# Mutating a minibinder against leucyl/phenylalanyl-tRNA--protein transferase

The target was leucyl/phenylalanyl-tRNA--protein transferase from Laribacter hongkongensis. The site consisted mostly of its N-terminal segment and nearby loops, with a few strand residues.

Target sequence: MIAWLDEDEPFPPVEQALTEPSGLLAASADLPVSRLVTAYRRGIFPWFNPGEPVLWWSPDPRMVLYPAELHVPRSLEKVLRHRRYTVTVDRAFGSVIRACAAPTPARPASWITPEIISTYSQLYRLGLAHSVETWIDGQLAGGFYGVMIGRMFYGESMFAQAPDASKIAFAHLMRRFAGHGIDMIDCQMHTAHLARFGGREIPRSDFVATVNTLTAQPAPPDLWRWSHCNEPA

Starting binder, 69 residues: MTVKELYSDVIILIFKLESDPRYAKEELERLKRLISGIVEKSKDNPKHQILVRQFYRKLAMFEEKKAAQ

Predicted complex (target, then binder):
Amino acid sequence: MIAWLDEDEPFPPVEQALTEPSGLLAASADLPVSRLVTAYRRGIFPWFNPGEPVLWWSPDPRMVLYPAELHVPRSLEKVLRHRRYTVTVDRAFGSVIRACAAPTPARPASWITPEIISTYSQLYRLGLAHSVETWIDGQLAGGFYGVMIGRMFYGESMFAQAPDASKIAFAHLMRRFAGHGIDMIDCQMHTAHLARFGGREIPRSDFVATVNTLTAQPAPPDLWRWSHCNEPA
Amino acid sequence: MTVKELYSDVIILIFKLESDPRYAKEELERLKRLISGIVEKSKDNPKHQILVRQFYRKLAMFEEKKAAQ
């Protein structure tokens, strides 16, 4: 049995998450910003399909990336050095999240509903969500968005309309994080893609303890105030 | 059963049915009864009506897959 949460009910302890389906902890009818923020601080995230109840998850193990351990494949390193592009932060959050929600040949339906877009746009206006954009020939070619609470970053979704465009944005952000004392990001679930960048699984208990520490620390100043113009000769 | 217990049972049963396509007819009848219980306890709430419609769509998908076996 899982908890069905009314408006004021707290999350159960993450140890109550089911093993089958793995990580399912609770459900609710809606996704208010205050509950979403509380969930992230406790190592809990929402993941559900359109028309489903809001489902709250805390899987064990948890997929993370340590920015200092970022692995950039040789082919991507060549792209980062030799391609013409610009990387910006928080220039097009609405366009980024809508592009992440758009169907693709690989993903014909998206879980990123109008409710998700609305809620995460509210987080963006509160300074708790951010986007990173890759621009090629003056056009938005790729990017991603995520949530930032204190020193903890939660990667949410990415898109690419040109080859490597999301990876360019991701590599630049991880290098920025490594230079500014951001020790760990949440990738939520294992993917082979994130494992290639040096992502790895850790026990949920270690993840939650780390999140509790990082979310209580103030964000570094100017972390989200930068751009990179790549103009090779 | 409370509406909360009905939601928990519906959600868990849907995950079980999605993970194992060789479900018995009794499982589909149980799902239908659980959804009907939610309808009775939440009839005039628009938020619950949206969720109930989606639960019935899931049930119809399972019934269709069962009939095709």

The binder met the target through helices 1 and 3. All structures and binding outcomes here were predicted, and nothing was measured. Each design was compared with the parent sequence, meaning the best binder up to that point, and mutations always refer to the binder.

## Y7M/S8F

In helix 1, Y7 rested against target W4, while S8 contacted target I2 and hydrogen-bonded to its backbone. The Y7M/S8F variant was predicted to bind far worse than the parent sequence, and no reliable complex emerged. Phenylalanine cannot make serine's hydrogen bond and may have crowded the backbone, though losing the ring at position 7 could also have mattered.

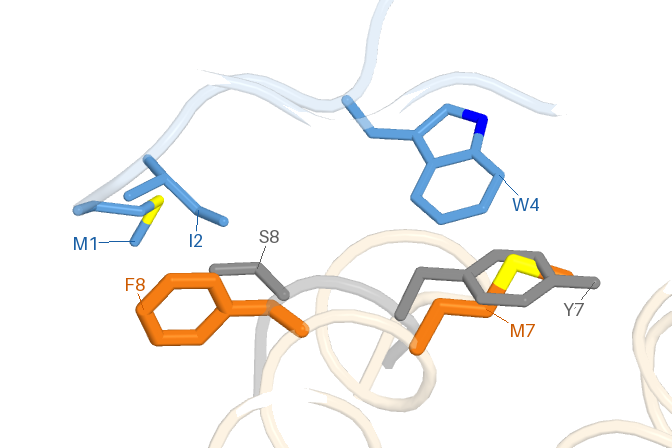
Y7M and S8F near target M1, I2 and W4, with old side chains gray, new ones orange and target residues blue. In every panel, a dashed line is a polar contact in that particular model; some don't hold up in repeat predictions, and the text doesn't count them.

## F15L/Q54Y

F15 in helix 1 sat among target P21, L24, L55 and W57, and Q54 in helix 3 lay against target G51. Relative to the parent sequence, F15L/Q54Y left a much poorer predicted binder. Y54 added a hydrogen bond to target E52, but L15 only grazed the hydrophobic patch and no longer reached W57. Underfilling that patch was the likelier cause.

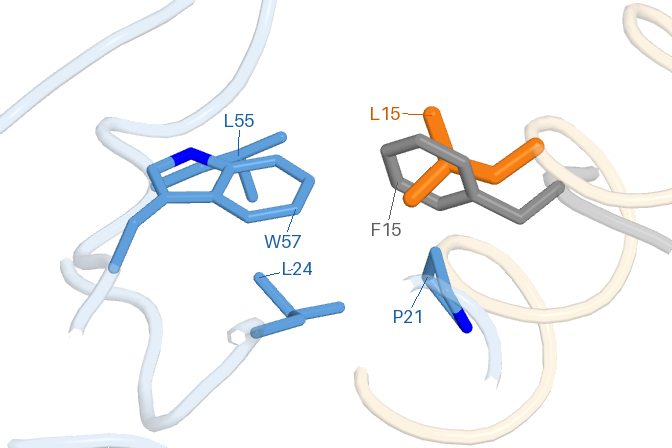
F15L among target P21, L24, L55 and W57.

## I11Y

I11 in helix 1 nestled between target I2, W4, P53 and L55. By the model's reckoning, I11Y bound far more weakly than the parent sequence. The binder could not be placed reliably, suggesting that this nonpolar spot had no room for a long ring with a polar tip.

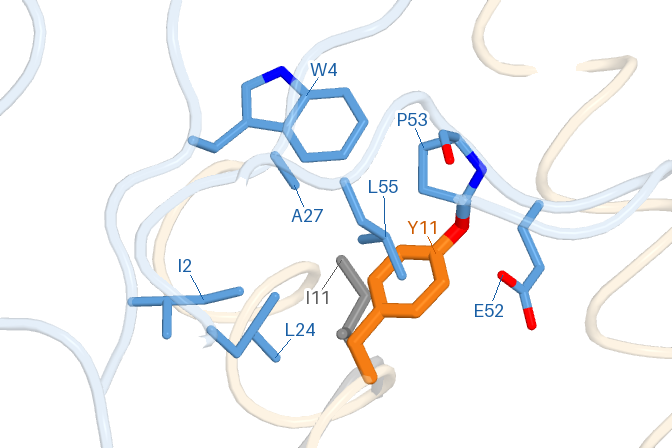
I11Y with nearby target residues, including I2, W4, P53 and L55.

## Y7F/S36D/G37E

Y7 touched target W4, whereas S36 and G37 in helix 2 made no lasting target contact. With Y7F/S36D/G37E, predicted binding improved, and this became the parent sequence. F7 still met W4, so the hydroxyl seemed dispensable, and D36 and E37 stayed off the interface. The contacts did not explain the gain.

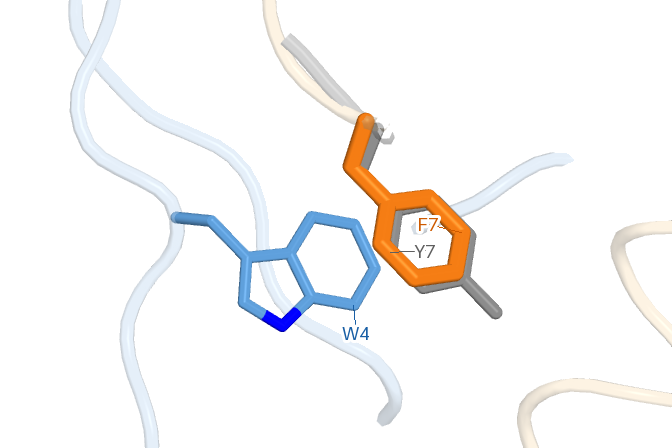
Y7F beside target W4.

## E5W/S8F/L51K

E5 in helix 1 lay against target M1, S8 held the backbone of target I2, and L51 in helix 3 touched target W4 and P53. The E5W/S8F/L51K variant was a far worse predicted binder than the parent sequence, with no dependable binding mode. S8F was again a suspect, but so was putting a charged lysine between nonpolar rings.

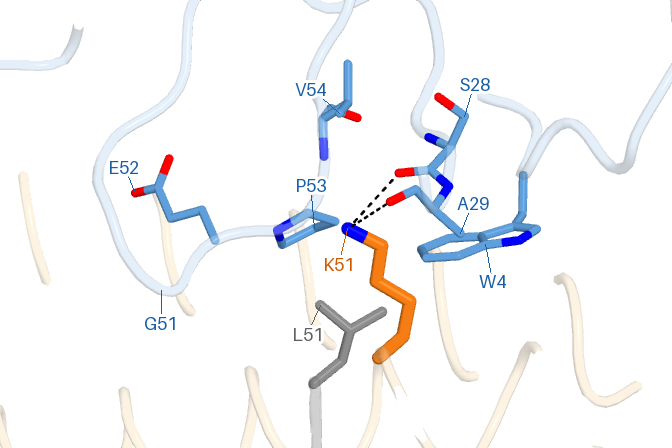
L51K with nearby target residues, including W4, A29 and P53.

## L51F/Q54A

In helix 3, L51 contacted target W4 and P53, and Q54 contacted target G51. Against the parent sequence, L51F/Q54A was predicted to give a far better binder, and both mutations were carried forward. F51 kept leucine's partners and also reached target A29, G51 and E52, while A54 made only glancing contact. Binder K47 gained a hydrogen bond to the A29 backbone, although I11 lost target I2 and W4. The broad ring probably filled the space better, but neither mutation was tested alone.

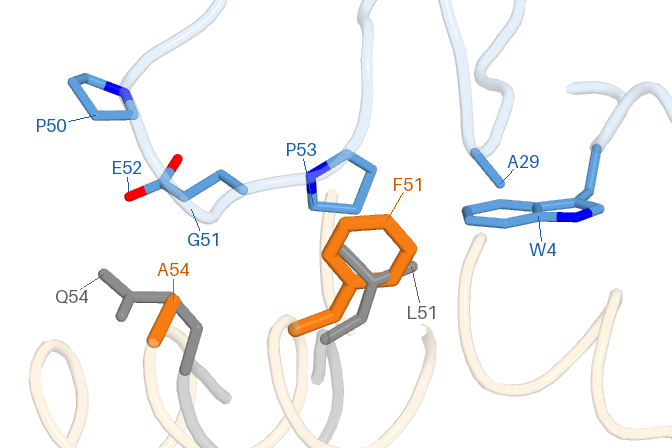
L51F and Q54A near target W4, A29, G51, E52 and P53.

## I12W/I50N/A54Y

I12 in helix 1 touched target M1 and L18. In helix 3, I50 leaned on target G51, and A54 brushed G51 and E52. The model rated I12W/I50N/A54Y about level with the parent sequence, which was retained. Y54 hydrogen-bonded to target N49, but W12 lost L18 and N50 hardly reached G51, so gains and losses may have cancelled.

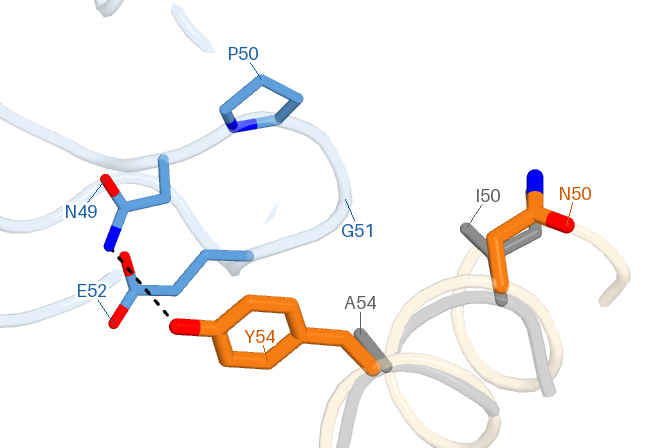
A54Y and I50N along target N49, P50, G51 and E52.

## E5F

In the parent sequence, E5 only skimmed target M1. With E5F, predicted binding held about steady, and the mutation was not kept. F5 settled against M1, while binder K47 lost its backbone hydrogen bond. Extra packing on a possibly mobile chain end may have been worth little.

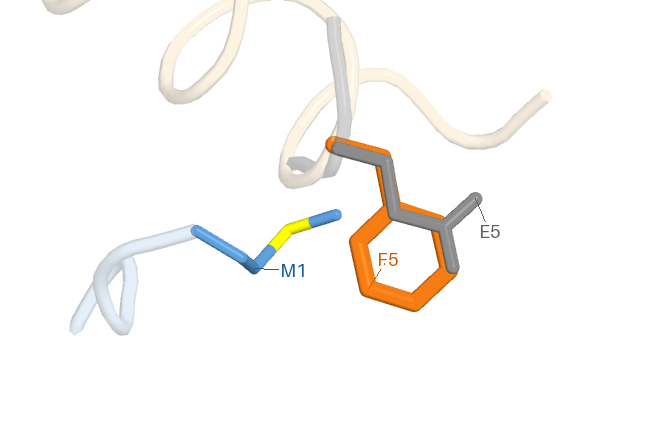
E5F beside target M1.

## I50Q

I50 rested on G51 in a target loop. The I50Q variant was predicted to bind slightly better than the parent sequence and replaced it. Q50 kept the contact and added a hydrogen bond to the G51 backbone, which glycine leaves accessible. Binder K47 lost its bond to target A29, perhaps limiting the gain.

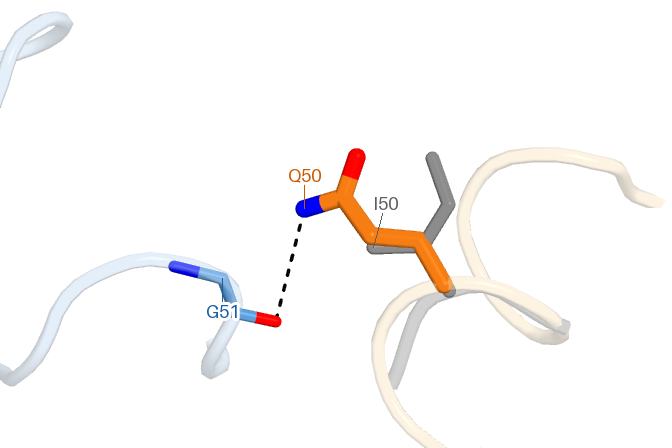
I50Q beside target G51.

## K58R

K58 in helix 3 formed a salt bridge with target E52. Against the parent sequence, K58R left predicted binding essentially unchanged, so lysine stayed. Arginine made the same bridge, suggesting that either positive side chain served.

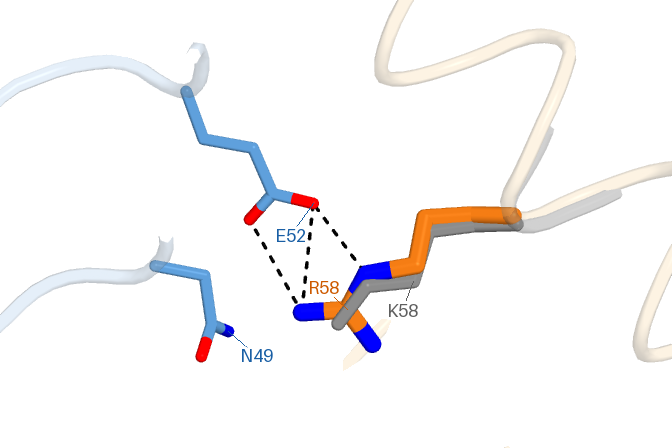
K58R near target N49 and E52.

## F15H/K32R/H48S

F15 occupied the target's hydrophobic patch, K32 in helix 2 had no stable target partner, and H48 in helix 3 grazed target W4. By the model's reckoning, F15H/K32R/H48S was a weaker binder than the parent sequence. H15 kept target P21, L55 and W57 but lost L24, and neither R32 nor S48 engaged the target. Binder Q50 also lost its hydrogen bond. A smaller, more polar ring in a greasy patch was the most plausible cause.

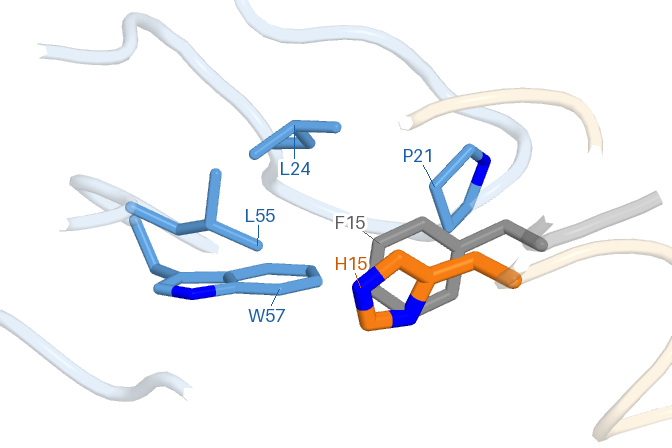
F15H among target P21, L24, L55 and W57.

## D36S/F55Y

D36 in helix 2 was off the interface, and F55 in helix 3 lay against target P53. Predicted binding stayed about the same with D36S/F55Y, and neither mutation was kept. Y55 touched target E52 as well as P53, so there appeared to be room for a hydroxyl, without clear benefit.

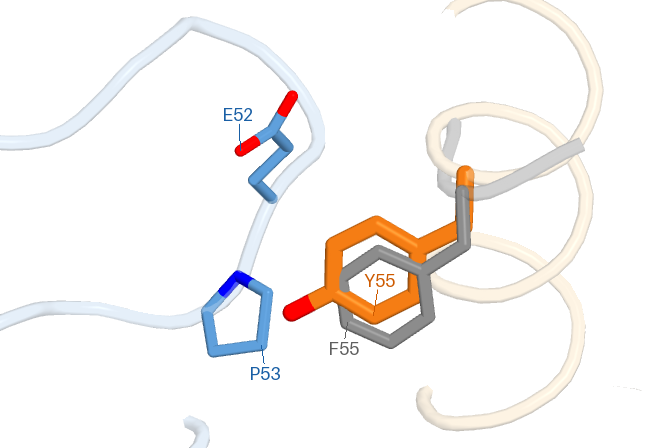
F55Y beside target E52 and P53.

## K4V/S8K/Q50L

K4 in helix 1 lay against target W4 and formed salt bridges with target D6 and E9. S8 and Q50 hydrogen-bonded to the target backbone at I2 and G51. The K4V/S8K/Q50L variant was predicted to bind far worse than the parent sequence and gave no trustworthy complex. Replacing these polar anchors together probably cost too much, though their shares could not be separated.

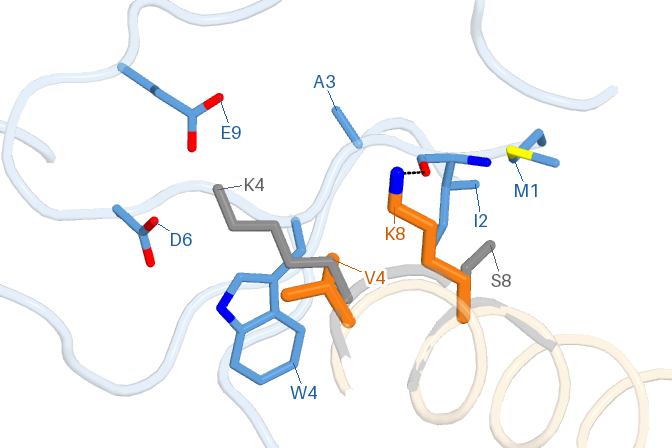
S8K and K4V near target residues including I2, W4, D6 and E9.

## K4F/F51L

K4 paired with target D6 and E9, while F51 spanned target W4, A29 and G51 through P53. Against the parent sequence, K4F/F51L left a far poorer predicted binder. F4 touched W4 and D6 but could not form salt bridges, L51 kept only E52 and P53, and binder Q50 lost its hydrogen bond. Lost charge pairing and reduced packing may both have contributed.

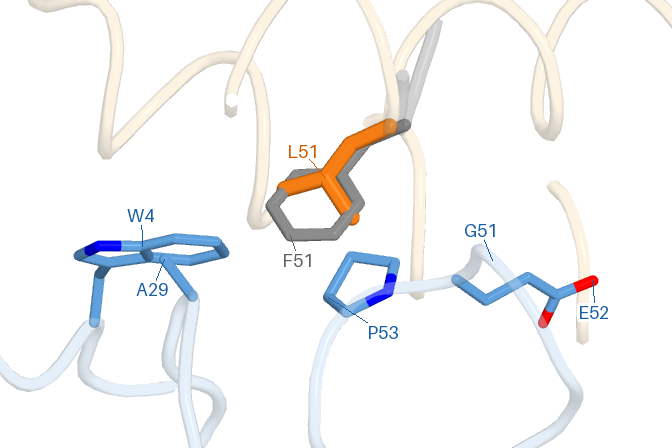
F51L among target W4, A29, G51, E52 and P53.

## The final sequence and what the target wanted

The best design came from the I50Q step and carried Y7F/S36D/G37E/I50Q/L51F/Q54A. It was predicted to bind far better than the start, with a confidently modelled interface.

Final binder: MTVKELFSDVIILIFKLESDPRYAKEELERLKRLIDEIVEKSKDNPKHQQFVRAFYRKLAMFEEKKAAQ

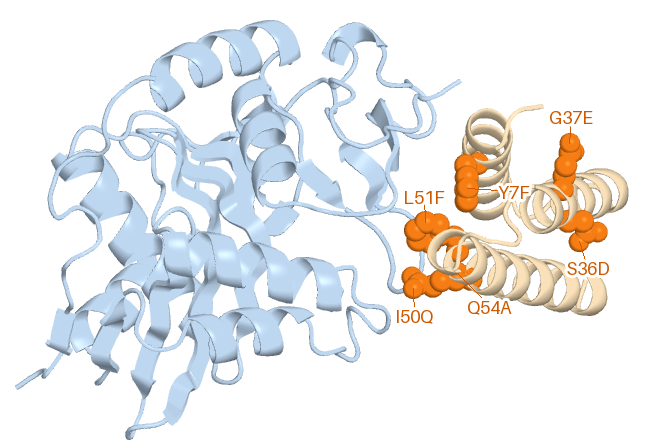
The final complex, with the target pale blue, the binder pale orange and side chains that differ from the start as orange spheres.

The predictions favored a hydrophobic core on the binder: phenylalanine at 15 for target P21, L24, L55 and W57, phenylalanines at 7 and 51 around target W4 and P53, and a compact isoleucine at 11. Around that core they favored polar anchors, with K4 facing target D6 and E9, a small serine at 8 bonding to the target I2 backbone and, for a slight gain, Q50 bonding to target G51. Position 58 accepted lysine or arginine, and position 55 phenylalanine or tyrosine.

The predictions argued against tyrosine at 11. On the less direct evidence of combined mutations, they also disfavored bulky residues at 8, smaller or more polar ones at 15 and 51, and removing the charge at 4. Designs adding aromatic bulk at 5, 12 or 54 brought no predicted gain.